Nanobody mutations at a methionine-rich site on GrpE

A methionine on a β-strand, with several more methionines around it, marks the site on the protein GrpE considered here. Beside this flexible, hydrophobic patch runs a helical segment bearing both acidic and basic side chains.

Target sequence: MSSKEQNTPNEQASDEIETEQAKNQGADTAAEAADQRDERIAQLEAQLAESQGGVRDAQLRAQAEIENIRRRAELDVEKAHKFALEKFSNELLPVIDSLERALEVADKSNPELAAMIEGIDLTMKSLLGAVRKFGVEVVGDTNVPFNPEVHQAMSMMESEEVEPNHVMMVMQRGYTLNGRLLRPAMVAVAKSKG

Starting nanobody (VHH) sequence: EVQLVESGGGVVQPGGSLRLSCAASGFTFSLYIMSWVRQAPGKGPEWVSSINGGGKKTLYADSVKGRFTISRDNSKNTLYLQMNSLRPEDTALYYCAKENDGKGGLEYSSQGTLVTVSS

The predicted pose of the binder on its target:
């Protein structure tokens, strides 16, 4: 139902029947009043449009501020989450080291120890897998370029099998947490002959 | 408390031999990588040799390879360095060092044992 504000024809006919003088004075006054109402309507429409524009602008600015605050808060939470475990991870390194040493010294040729050695190996792999979920990564590859950000060279040694400036041996593994160095790997680095 | 006590140093002629010992206590010796590090007069520390806890994996600096032999006796908590064909440039204060837990790197004794190679 579109109800248009249509004027009733009966109101127009009643005005015509009254008097010609009253009609003439009424028409002049009605025309002046109509002109004043048209000017007031235009003023109010302009004020409404300006107010609606101001509200729209304020809403856009508020939405932009909310997005900026939300984005910053998300970044702050992410940063805190990534590094909240740094102290804890550092305290776990001796545990990982002890498991590695146990595996290194174990007599793997003794069948009576096979189940225990396998249990220790699974424990270390499970622990490394668990800490990896929180961003702890191992530094311990050989035949990779020496990188002073994650490696600490304890010596430079000649090698025929490994390219110069590459890690030829890892004496102690290093660790990072979300890209931050927890501990460098202690390595031997290949050098060229001569 | 970790304690590392070296012995066996002395004065020897070029071409001679010495055997250094390091008595260890205060930790489970057999689990740790052990190392020898030396410091010549007026020079910084130089890594010499390392041996894993089980004693089967050894590593030597090029300057001593073929002349020095690192070994360990886990039943006596003792680290050894057999030094043969000694040269004047081997003259140094020799330190025993233990692999650090967690922190990485090496933990050195405070004393060392002096080896002097001269005619």
């Amino acid at each position: 139902m579109s109800s248009k504000e249509q004027n009733t024809p009966n109101e127009q006919a009643s005005d015509e029947i009254e008097t010609e003088q009253a009609k003439n004075q009424g028409a002049d006054t009605a025309a002046e009043a109509a002109d004043q109402r048209d000017e007031r309507i235009a003023q109010l429409e302009a004020q409404l449009a300006e107010s609606q524009g101001g509200v729209r602008d304020a809403q856009l600015r508020a939405q932009a501020e909310i997005e900026n605050i939300r984005r910053r808060a998300e970044l702050d939470v992410e940063k805190a989450h990534k590094f909240a475990l740094e102290k804890f991870s550092n305290e776990l390194l001796p545990v990982i080291d002890s498991l590695e040493r146990a595996l290194e010294v174990a007599d793997k040729s003794n069948p009576e120890l096979a189940a225990m050695i396998e249990g220790i190996d699974l424990t270390m792999k499970s622990l490394l897998g668990a800490v990896r979920k929180f961003g702890v990564e191992v530094v311990g590859d050989t035949n990779v370029p020496f990188n002073p950000e994650v490696h600490q060279a304890m010596s430079m040694m000649e090698s025929e099998e490994v390219e110069p400036n590459h890690v030829m041996m890892v004496m102690q593994r290093g660790y990072t947490l979300n890209g931050r160095l927890l501990r460098p790997a202690m390595v031997a680095v290949a050098k060229s002959k001569g | 408390e970790v304690q590392l006590v070296e012995s066996g140093g002395g004065v020897v002629q070029p071409g001679g031999s010495l055997r250094l010992s390091c008595a260890a206590s205060g930790f489970t010796f057999s689990l740790y990588i052990m190392s020898w590090v030396r410091q010549a007069p007026g020079k910084g520390p130089e890594w010499v040799s390392s041996i894993n806890g089980g004693g089967k994996k050894t590593l030597y600096a090029d300057s001593v390879k073929g002349r020095f032999t690192i070994s360990r006796d886990n039943s006596k908590n003792t680290l050894y360095l057999q030094m043969n064909s000694l040269r004047p440039e081997d003259t140094a204060l020799y330190y025993c060092a233990k692999e650090n837990d967690g922190k990485g790197g090496l933990e050195y004794s405070s004393q060392g044992t002096l080896v002097t190679v001269s005619s």

All structures and outcomes below are computed predictions, not measurements, and real binding may differ. Residues are numbered sequentially along each chain, not by an antibody scheme. Each mutant is made from and compared with the current lead, which is initially the starting nanobody.

Ile33Glu puts an acid in place of a branched hydrophobic residue at the end of the nanobody's first binding loop, CDR1. The starting design has no reliable placement on GrpE, so Ile33 has no assignable contacts. The mutation is predicted to be deleterious. The mutant's placement is also uncertain, and contacts cannot explain the difference.

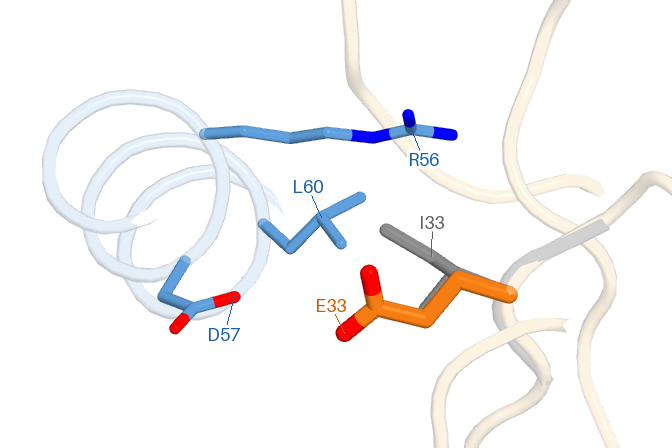
Ile33Glu near target Arg56, Asp57 and Leu60, with the earlier binder laid onto the new pose, the old side chain in gray, the new one in orange and target residues in blue. In every panel, a dashed line is a polar contact in that particular model; some don't hold up in repeat predictions, and the text doesn't count them.

Lys57Ile exchanges a long, positively charged side chain in CDR2 for a shorter hydrophobic one. The partners of Lys57 are unknown at this stage. The modelled interface deteriorates. No dependable pose emerges to suggest a cause.

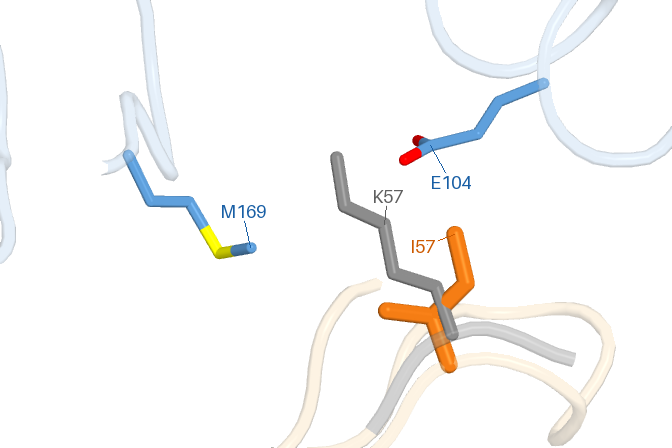
Lys57Ile, shown with target Glu104 and Met169.

Lys57Tyr places an aromatic ring at the same position, again with no established lysine contacts for comparison. This change is predicted to diminish binding. The docking remains too uncertain to interpret, and the starting design is still the current lead.

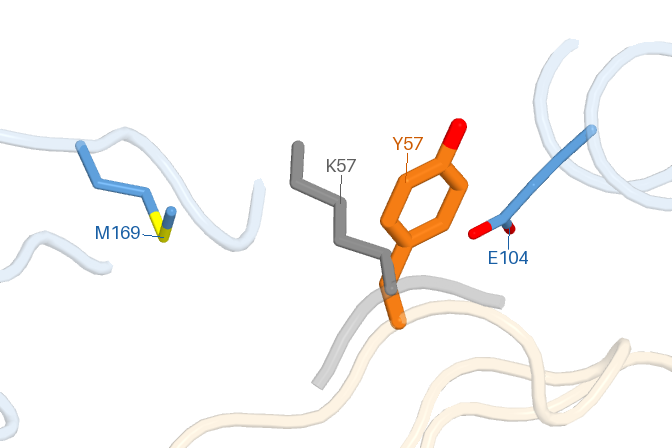
Lys57Tyr, shown with target Glu104 and Met169.

Gly54Ser adds a small hydroxyl-bearing side chain to CDR2, where the glycine has no defined partner. The modelled interface improves, and this mutant becomes the current lead. The nanobody now adopts a credible pose, in which Ser54 hydrogen-bonds to Glu104 of the target helix through both its backbone and its side chain. A backbone amide and a nearby hydroxyl are well suited to holding a carboxylate, which may help fix the loop in place.

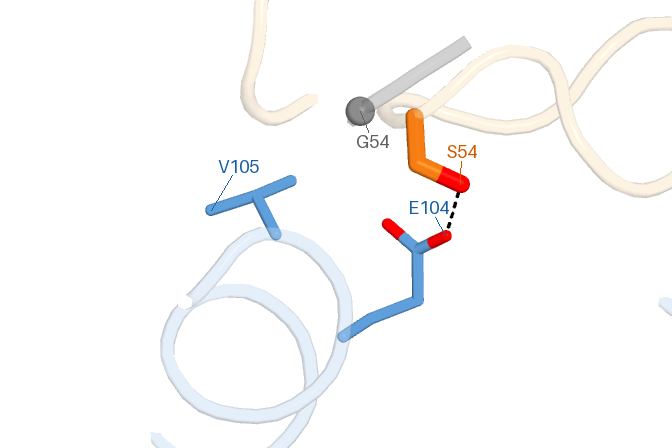
Gly54Ser beside target Glu104 and Val105.

Gly102Ser makes the same substitution in CDR3, where the backbone of Gly102 hydrogen-bonds to target Asp97 and Arg183. It is predicted to be strongly deleterious. The nanobody can no longer be placed with confidence. Glycine fits tight spaces and adopts backbone angles that other residues tolerate poorly, and either property could be needed here.

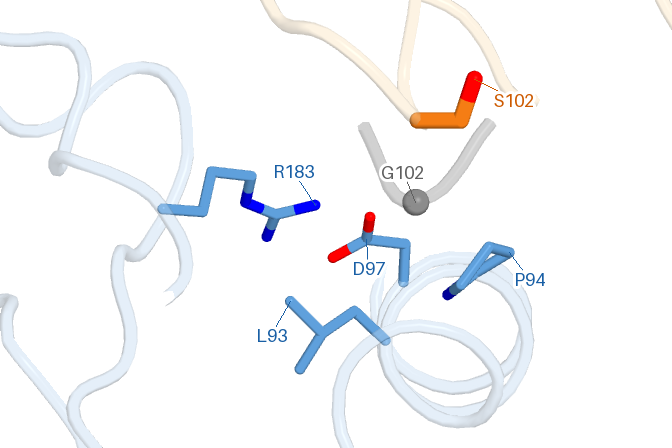
Gly102Ser among target Leu93, Pro94, Asp97 and Arg183.

Thr58Ile makes the end of CDR2 more hydrophobic while keeping a β-branched side chain. Thr58 only grazes target Met169. The mutation is predicted to be beneficial and joins Gly54Ser in the current lead. Ile58 brushes target Met169 and Met171, while nanobody Tyr32 loses a hydrogen bond to target Arg101. Such light contacts do not account for the gain, although isoleucine might steady the local backbone.

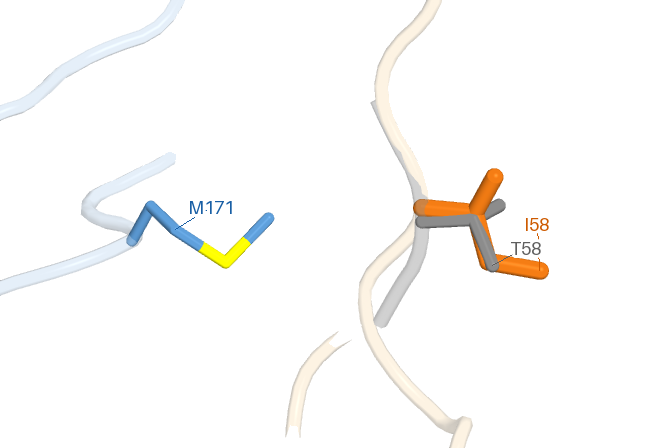
Thr58Ile next to target Met171.

Gly102Ala adds just a methyl group to the CDR3 glycine whose backbone meets target Asp97 and Arg183. Predicted binding diminishes sharply. As with serine, no trustworthy pose remains. Alanine has no hydroxyl, so the likely difficulty is the presence of a side chain at all, whatever its polarity.

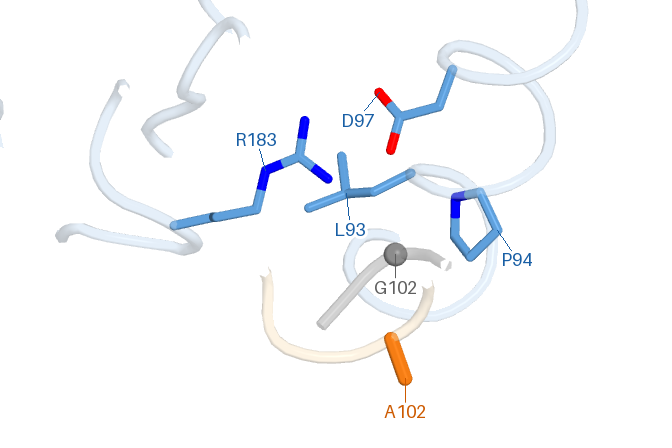
Gly102Ala among target Leu93, Pro94, Asp97 and Arg183.

Ser54Glu substitutes a longer, acidic residue for the CDR2 serine that hydrogen-bonds to target Glu104. The modelled interface deteriorates markedly. Glu54 makes only glancing contact with target Glu104 and Val105, and the hydrogen bonds are gone. A carboxylate cannot replace the hydroxyl as a donor, and it is probably both too large and repelled by the target's acid.

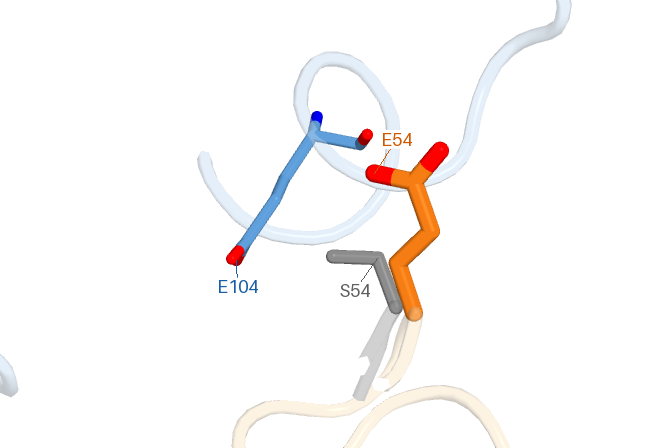
Ser54Glu, shown with target Glu104.

Leu106Phe introduces an aromatic ring late in CDR3, where the leucine makes no consistent contact with GrpE. The change is predicted to boost binding, and the current lead becomes Gly54Ser/Thr58Ile/Leu106Phe. Phe106 rests against Met186 on a target strand. Aromatic rings pair favorably with the polarizable sulfur of methionine, and the larger side chain appears to bridge a gap that leucine leaves open.

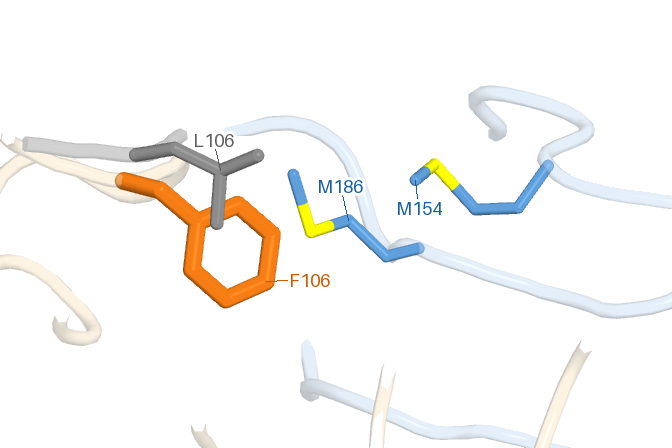
Leu106Phe with target Met154 and Met186.

Gly102Leu installs a bulky hydrophobic group where the CDR3 backbone bonds to target Asp97 and Arg183. The predicted effect is severely deleterious. Leu102 loses those bonds and merely skims target Pro94. Serine, alanine and leucine all fare badly, which suggests that this close approach requires the size or flexibility of glycine.

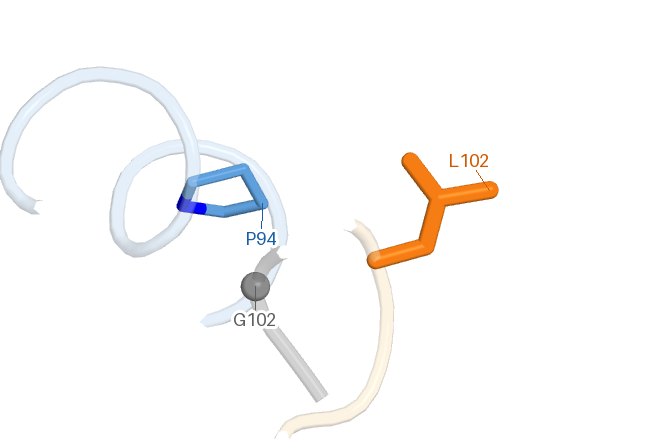
Gly102Leu near target Pro94, with the earlier binder superimposed on the new pose.

Phe106Met trades the CDR3 ring lying against target Met186 for a flexible, sulfur-containing chain. This is predicted to diminish binding, so phenylalanine stays. Like the original leucine, Met106 finds no lasting contact with the target. Hydrophobicity alone seems insufficient here, and the broad, rigid face of the ring is probably what matters.

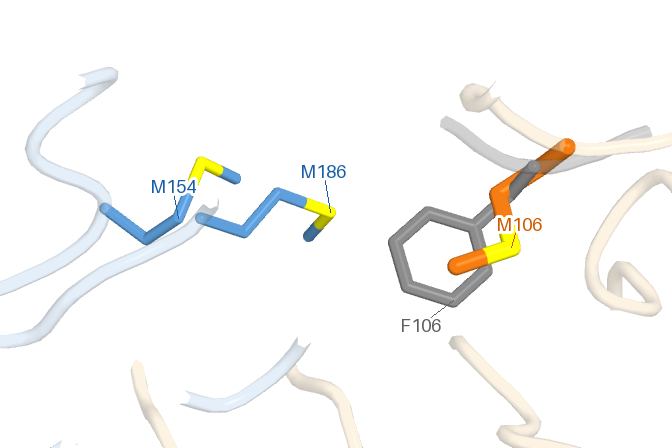
Phe106Met with target Met154 and Met186.

Asp101Lys reverses a charge in CDR3, where nanobody Asp101 forms a salt bridge with target Arg101. The modelled interface deteriorates greatly. The pose shifts, and Lys101 pairs with target Asp97 but also lies near the positive charge of target Arg183. Nanobody Leu31 and Tyr32 lose their packing against target Val105 and Arg101, respectively. Nanobody Ser54 now leans on target Glu104 but loses its backbone hydrogen bond to it, and nanobody Phe106 gains contact with target Met154. The new interactions apparently cannot offset the charge repulsion and the disturbed fit along the helix.

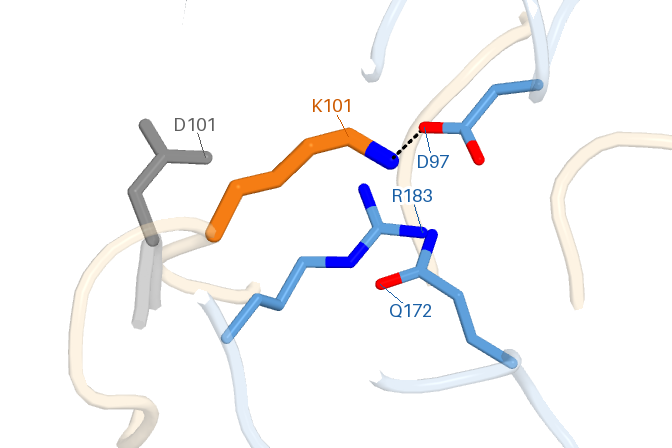
Asp101Lys with target Asp97, Gln172 and Arg183, the earlier binder being laid onto the new pose.

Lys57Leu alters a CDR2 residue whose contacts are now defined: Lys57 lies across target Met169 and Met171 and hydrogen-bonds to the backbone of target Val170. The mutation is predicted to be highly deleterious. The mutant has no convincing docked position. Lysine probably suits this strand because its hydrocarbon stem covers the methionines while it also supplies a hydrogen bond. Leucine, isoleucine and tyrosine all lack that slender, amine-tipped shape.

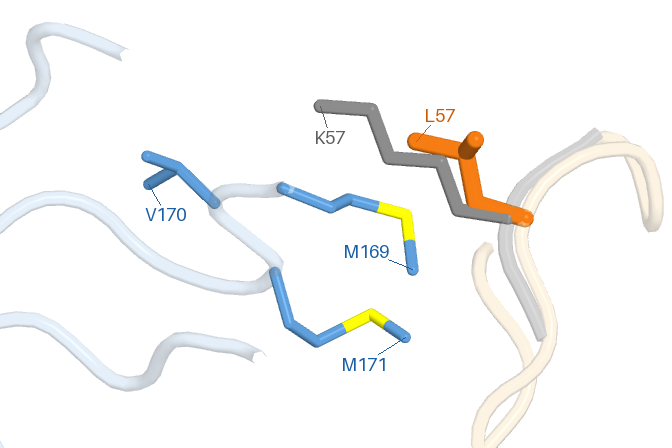
Lys57Leu with target Met169, Val170 and Met171, the mutant being laid onto the earlier design's pose.

Ile33Trp greatly enlarges the CDR1 side chain that sits against target Met171. Binding is predicted to diminish. Trp33 contacts target Met169 and Met171 and hydrogen-bonds to the latter's backbone. Elsewhere, nanobody Asp62 gains a salt bridge to target Lys191, and the backbone of nanobody Asn100 bonds to target Gln172. However, nanobody Lys57 loses its hold on target Val170 and Met171, and nanobody Leu59 exchanges target Met154 for Met157. The indole may win its own contacts by displacing better-placed neighbors.

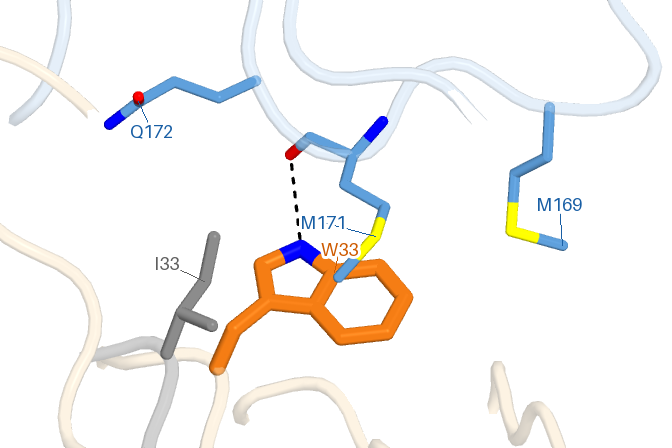
Ile33Trp beside target Met169, Met171 and Gln172.

Leu59Tyr changes the strand just after CDR2, where the leucine nestles among target Met154, Met169 and Met171. The substitution is predicted to be deleterious. Tyr59 retains only Met169, and nanobody Lys57 loses both its methionine packing and its bond to target Val170. New contacts from nanobody Ser50, Asp62 and Asn100 to target Met171, Glu158 and Arg101, respectively, do not compensate. A long, flat ring probably fits between the methionines less well than compact leucine.

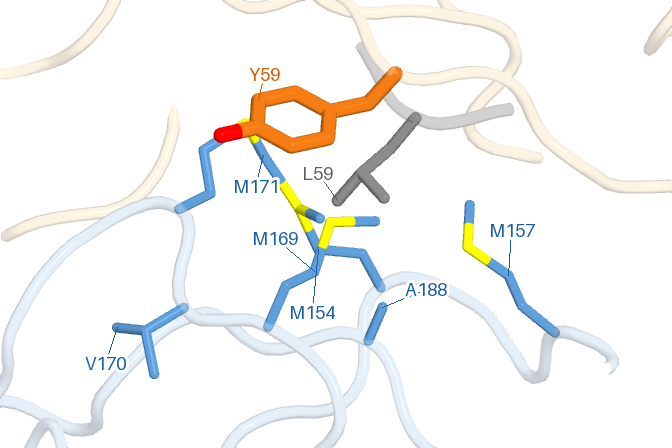
Leu59Tyr among target Met154, Met157, Met169, Val170, Met171 and Ala188.

Ser54Tyr keeps a hydroxyl at the CDR2 position that bonds to target Glu104 but mounts it on a large ring. The modelled interface deteriorates severely, leaving no reliable pose. Taken with the glycine and glutamate variants, this suggests that the position needs a small donor held close to the backbone.

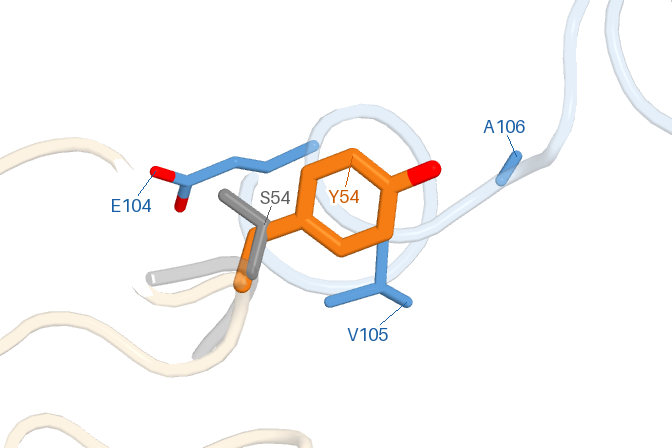
Ser54Tyr near target Glu104, Val105 and Ala106.

The best design of the series is Gly54Ser/Thr58Ile/Leu106Phe. It is predicted to be far better than the starting nanobody, although confidence in its modelled interface is only moderate.

Final sequence: EVQLVESGGGVVQPGGSLRLSCAASGFTFSLYIMSWVRQAPGKGPEWVSSINGSGKKILYADSVKGRFTISRDNSKNTLYLQMNSLRPEDTALYYCAKENDGKGGFEYSSQGTLVTVSS

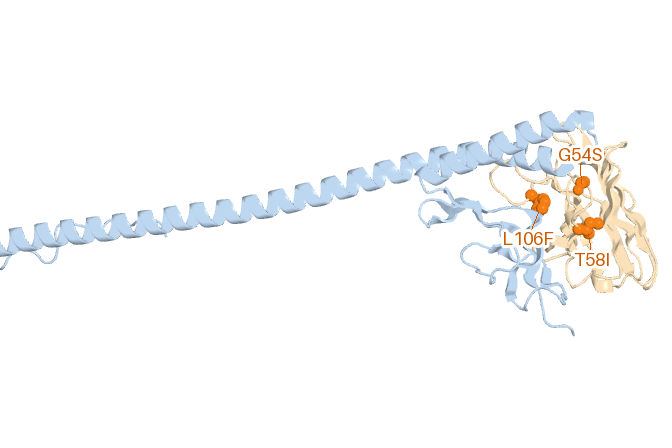
The whole final complex, with GrpE in pale blue, the nanobody in pale orange and the side chains changed by Gly54Ser/Thr58Ile/Leu106Phe as orange spheres.

The predictions favor a binder that covers GrpE's methionines with closely fitted side chains. Nanobody Ile33 and Leu59 supply medium-sized aliphatic groups around target Met171, while nanobody Trp47 and Phe106 present aromatic faces to target Met154 and Met186, respectively. Lysine at binder position 57 combines packing with a hydrogen bond to the target backbone. Isoleucine is preferred to threonine at position 58, despite making little contact.

Along the target helix, the predictions favor small polar residues and matched charges. Nanobody Ser54 and Asn52 hydrogen-bond to target Glu104, and nanobody Glu99 and Asp101 pair with target Arg101, against which nanobody Leu31 and Tyr32 also pack. Glycine at binder position 102 lets the backbone reach target Asp97 and Arg183. The binder changes to avoid are a side chain at 102, a bulky or acidic residue at 54, a positive charge at 101, loss of the lysine at 57 or the ring at 106, and large aromatics at 33 or 59, which bring new contacts at the expense of existing ones.